The target is interleukin-1 alpha from the dog, Canis lupus familiaris.

Target sequence: SVAYNFHNNEKYNYIRIIKSQFILNDNLNQSIVRQTGGNYLMTAALQNLDDAVKFDMGAYTSEDSKLPVTLRISKTRLFVSAQNEDEPVLLKEMPETPKTIRDETNLLFFWERHGSKHYFKSVAQPKLFIATQERKLVHMARGQPSITDFRLLETQP

Starting minibinder sequence: SAEERMLAGMTMAQLEARKARLNRQIEGVVRAMLADTSADGGDDRRQEQRLLVLLRRLELTQKAMRAKRAAYNQ

All structures and effects on binding here are computed predictions, not laboratory measurements.

In the binder's third helix, Asp44 rests against target Arg113, forms a salt bridge with it and hydrogen-bonds to the backbone of target Gly115. Is the D44E design better than the start, worse, or the same?

Result: The same, by prediction. The longer glutamate keeps these contacts and also reaches target His114, apparently to little benefit. The start remains the working design.

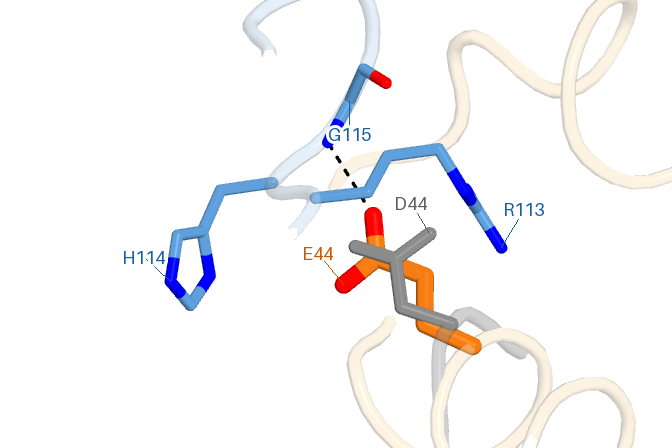
D44E beside target Arg113, His114 and Gly115, with the old side chain gray, the new one orange and target residues blue. In every panel, a dashed line is a polar contact in that particular model; the text follows the consensus of the predictions, so the two can differ.

Binder Asp44 pairs with target Arg113, binder Arg50 has no stable contact, and binder Leu52 lies against the target loop of Ser65, Lys66 and Leu67. Might D44K/R50Q/L52I be expected to bind more poorly?

Result: No; predicted binding is similar, and the swaps are set aside. Ile52 covers the same loop. Lys44 loses the salt bridge but hydrogen-bonds to target Arg113, which now pairs with binder Glu48, perhaps offsetting the charge reversal.

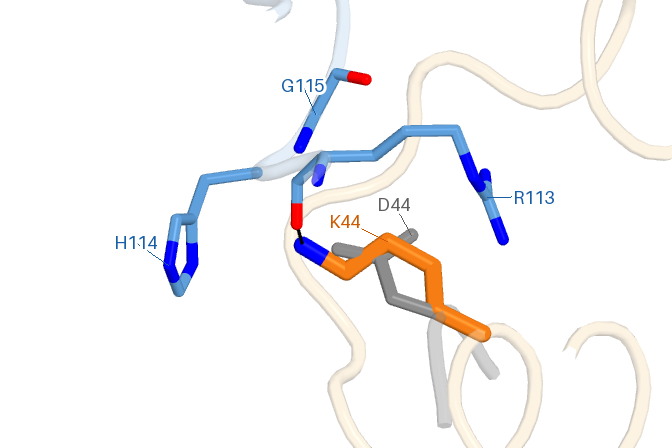
D44K beside target Arg113, His114 and Gly115.

Glu48, in the binder's third helix, only grazes target Ser65 and Trp111. Does E48M make a better or a worse binder?

Result: A better binder, as modelled. Met48 settles against target Leu67 and Trp111, nonpolar side chains that probably suit flexible, oily methionine more than a charged carboxylate. E48M enters the working design.

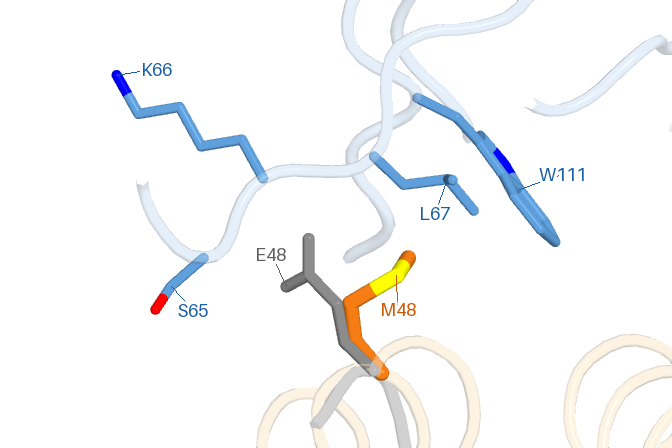
E48M beside target Ser65, Lys66, Leu67 and Trp111.

From the binder's second helix, Glu27 forms a salt bridge with target Arg16. Would E27K make the binder better?

Result: Probably not; it looks slightly worse in the prediction, so Glu27 stays. Lys27 finds no lasting partner, and binder Gln62 loses its hydrogen bond to the backbone of target Ile15. Giving up an attraction to arginine for a like charge is the likely cost.

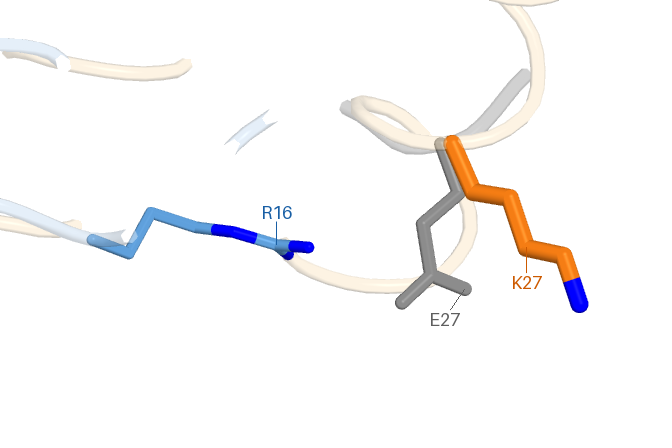
E27K beside target Arg16.

In the working design, Leu52 leans on target Ser65 and Leu67. Should L52V be carried forward?

Result: Optional; predicted binding seems unaffected, and Leu52 stays. The smaller valine reaches the same residues, which may be all this position needs. Elsewhere, binder Leu55 adds contact with target Arg16 and Ile18, while binder Gln62 loses its hydrogen bond.

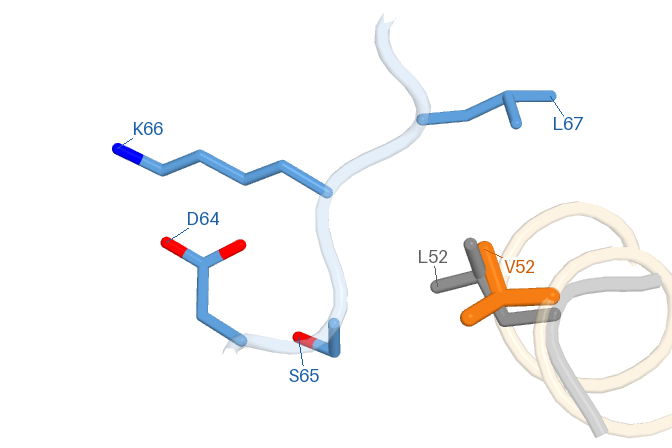
L52V beside target Asp64, Ser65, Lys66 and Leu67.

Binder Asp44 now touches target His114, alongside its bonds to target Arg113 and Gly115. Is D44Q an upgrade?

Result: No, more of a predicted sidegrade, and it is not kept. Neutral glutamine retains the packing and the Gly115 hydrogen bond, while target Arg113 loses its salt bridges to this position and to binder Asp36. A negative charge at position 44 appears dispensable.

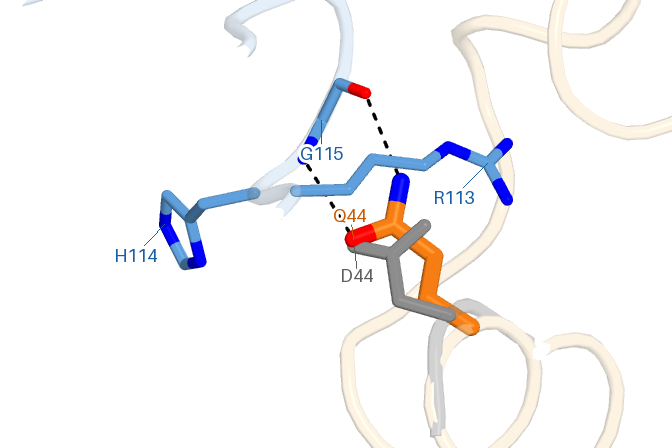
D44Q beside target Arg113, His114 and Gly115.

Met33, in the binder's second helix, lies against target Trp111 and Arg113, and its backbone hydrogen-bonds to the latter. Is M33W better than the working design, worse, or the same?

Result: The same, as computed, so Met33 stays. Tryptophan preserves these contacts, but its larger ring finds no new partner, and neighboring binder Leu34 slips away from target Leu152.

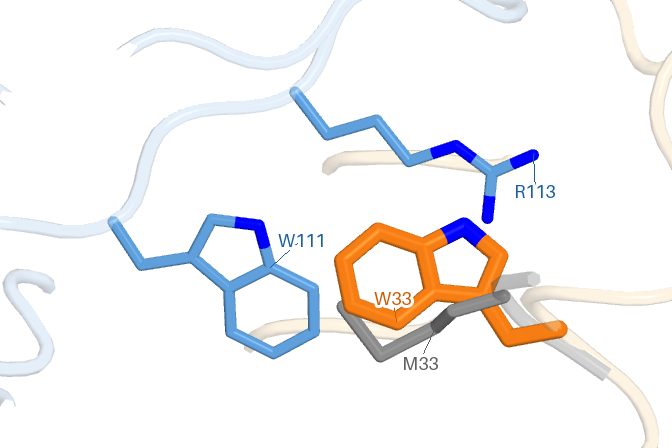
M33W beside target Trp111 and Arg113.

Farther along the binder's third helix, Glu59 sits against Ile15 and Thr61 on the target's strands. Might E59Y be expected to bind more poorly?

Result: No; it is predicted to bind better. Tyr59 keeps both contacts and also reaches target Asn13, touching it and forming a hydrogen bond. The ring probably covers this surface better while placing its hydroxyl near a polar partner. E59Y joins the working design.

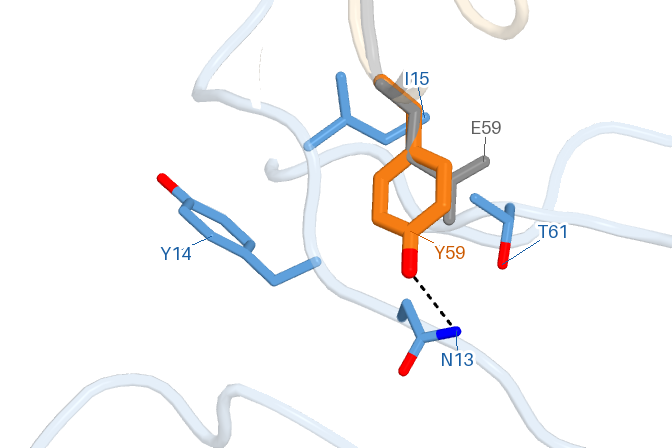
E59Y beside target Asn13, Tyr14, Ile15 and Thr61.

With Met48 and Tyr59 in the binder, its Asp44 still engages target Arg113, His114 and Gly115. Does D44E make a better or a worse binder in this setting?

Result: Neither; predicted binding stays comparable, and the working design is unchanged. Glutamate reproduces aspartate's contacts, salt bridge included, and the gains and losses nearby seem to balance.

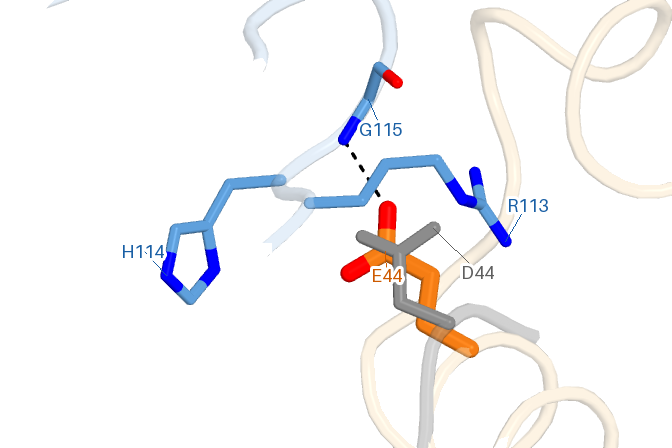
D44E beside target Arg113, His114 and Gly115.

Binder Asp43 and Gln49 share the third helix with Asp44 but, unlike that partner of target Arg113, have no steady hold on the target. Would D43R/D44E/Q49R make the binder better?

Result: Probably, yes, though the predicted gain is slight. All three swaps enter the working design. Neither new arginine makes a stable contact, and Glu44 keeps its packing and hydrogen bond without the salt bridge. Target Trp111 trades binder Met48 for binder Leu34, and binder Thr37 meets target Ser116. These contacts do not clearly explain the gain, and no single swap can take the credit.

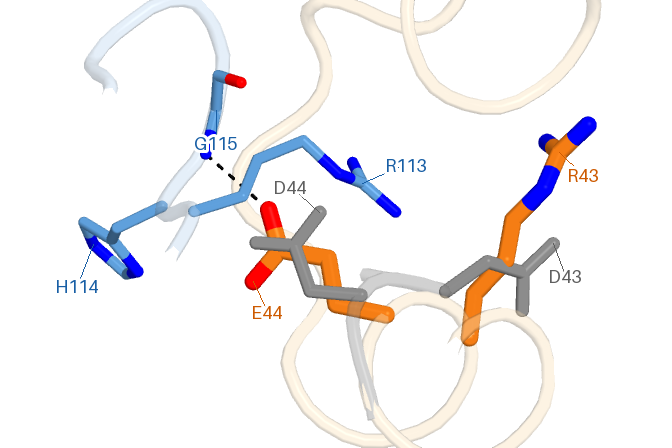
D44E and D43R with target Arg113, His114 and Gly115.

Binder Tyr59 spans target Asn13, Ile15 and Thr61, hydrogen-bonding to the first. Should Y59T be carried forward?

Result: No; it is predicted to undermine binding, so Tyr59 stays. Threonine loses Asn13 and only brushes the other two, while binder Leu55 and Gln62 also shed contacts. Although it too carries a hydroxyl, threonine is probably too short to cover this patch.

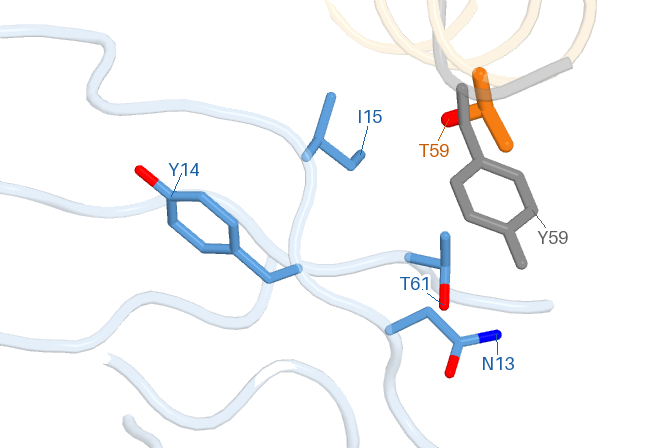
Y59T beside target Asn13, Tyr14, Ile15 and Thr61.

Arg31, in the binder's second helix, makes no consistent contact with the target. Is R31A an upgrade?

Result: No, a sidegrade by prediction, and Arg31 stays. Alanine has no target partner either, which probably explains why removing a long, charged side chain matters so little.

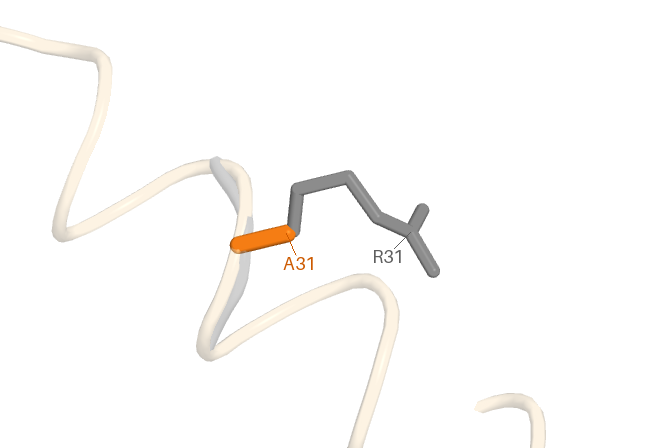
R31A, with no target residue near enough to draw.

Gln62, in the binder's third helix, hydrogen-bonds to the backbone of target Ile15. Is Q62V better than the working design, worse, or the same?

Result: The same, as modelled, and the swap is left out. Valine's side chain cannot form that bond and finds no replacement, suggesting that the bond contributes little.

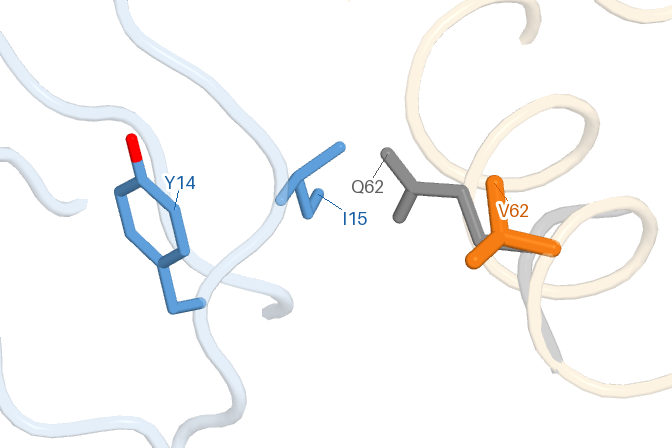
Q62V beside target Tyr14 and Ile15.

Target Arg16 forms a hydrogen bond with binder Asn23 and a salt bridge with binder Glu27, while binder Arg31 stands clear. Might N23D/E27D/R31A be expected to bind more poorly?

Result: No; similar binding is expected, and the working design stands. Both aspartates form salt bridges with target Arg16, and Ala31 remains unengaged. An arginine already paired with one acid may gain little from another.

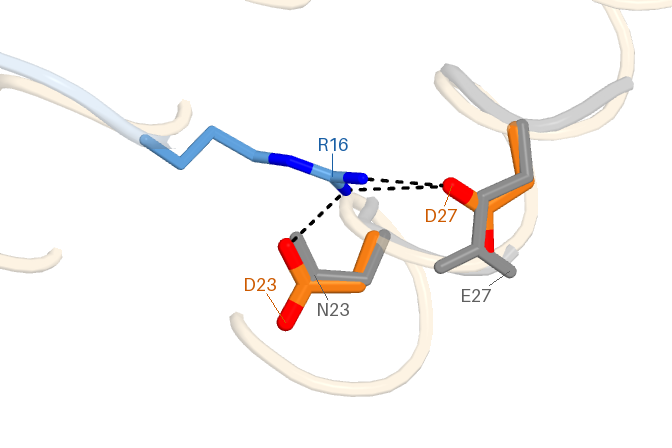
N23D and E27D beside target Arg16.

Leu7, in the binder's first helix, has no regular target partner, binder Asn23 bonds to target Arg16, and Ala39 in the binder's loop rests on target His114. Does L7A/N23D/A39G make a better or a worse binder?

Result: Neither; it is computed to be comparable and is not adopted. Ala7 stays unengaged, Asp23 forms a salt bridge with target Arg16, and Gly39 only skims target His114 and Gly115. Binder Arg56 also meets target Phe6. Small gains and losses may cancel.

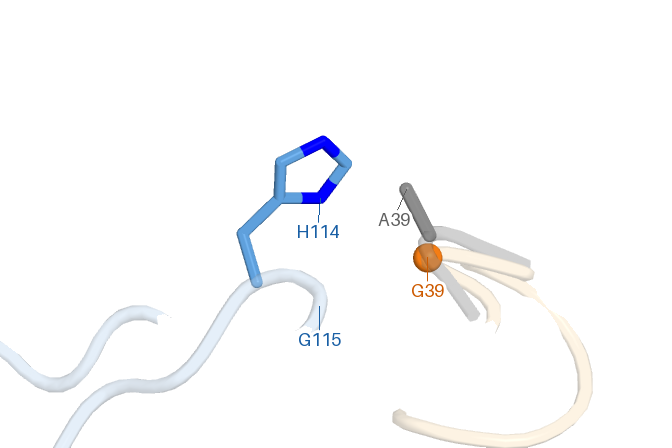
A39G beside target His114 and Gly115.

Leu51, midway along the binder's third helix, presses against target Leu67. Would L51V make the binder better?

Result: Probably not; predicted binding looks unchanged, and Leu51 stays. The shorter valine hardly reaches target Leu67, a loss perhaps tolerated because binder Met48, Leu52 and Leu55 also cover that residue.

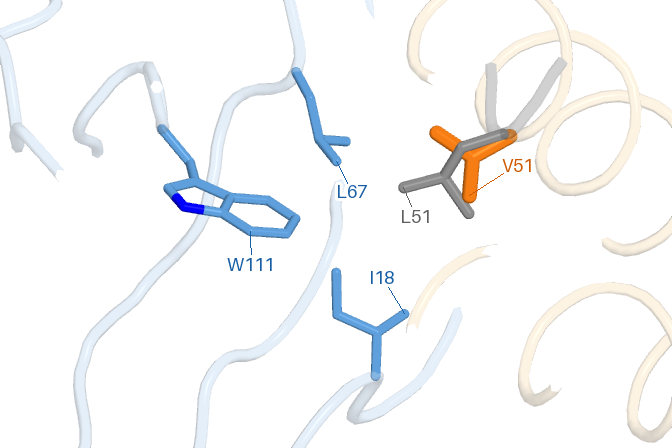
L51V beside target Ile18, Leu67 and Trp111.

Binder Ala39, whose side chain is just a methyl group, touches target His114. Should A39G alone be carried forward?

Result: Optional; modelled binding seems unaffected, and Ala39 stays. Glycine makes only glancing contact with target His114 and Gly115, so the methyl group appears to add little.

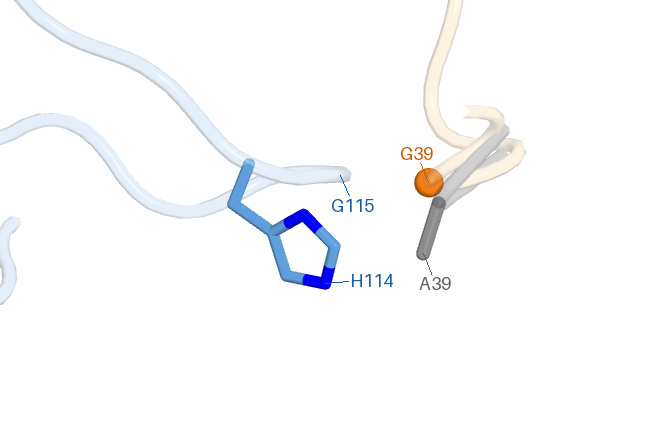
A39G beside target His114 and Gly115.

The best design overall carries D43R/D44E/E48M/Q49R/E59Y. It is predicted to bind far better than the start, and its interface is modelled with confidence.

Final sequence: SAEERMLAGMTMAQLEARKARLNRQIEGVVRAMLADTSADGGRERRQMRRLLVLLRRLYLTQKAMRAKRAAYNQ

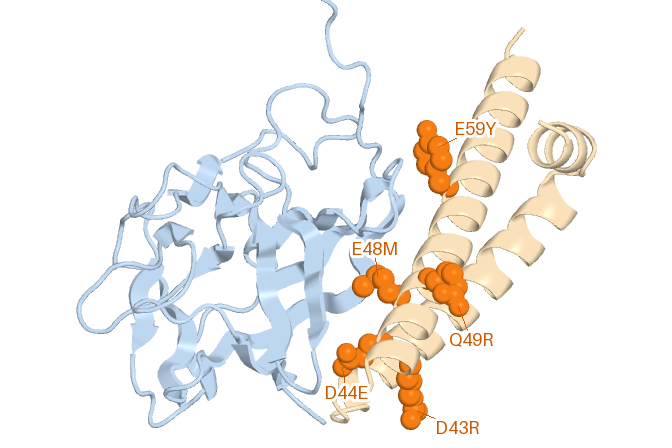
The whole final complex, with the target pale blue, the binder pale orange and side chains that differ from the start as orange spheres.

What, then, does this target want? The predictions favor large, mostly nonpolar side chains over glutamate at two binder positions: methionine at 48, beside target Leu67, and tyrosine at 59, across target Asn13, Ile15 and Thr61. Between them, binder Leu51, Leu52, Leu55 and Leu58 form an oily strip running from target Leu67 to Ile15, with valine tolerated at either 51 or 52. Binder Met33 and Leu34 cover target Trp111.

Among the polar contacts, the predictions favor an acid at binder position 27, facing target Arg16, whereas position 44 accepts varied polar side chains and needs no salt bridge. Extra bulk at 33 or another acid at 23 brings no evident gain. What they advise against is a short side chain such as threonine at 59 and, more mildly, a lysine at 27.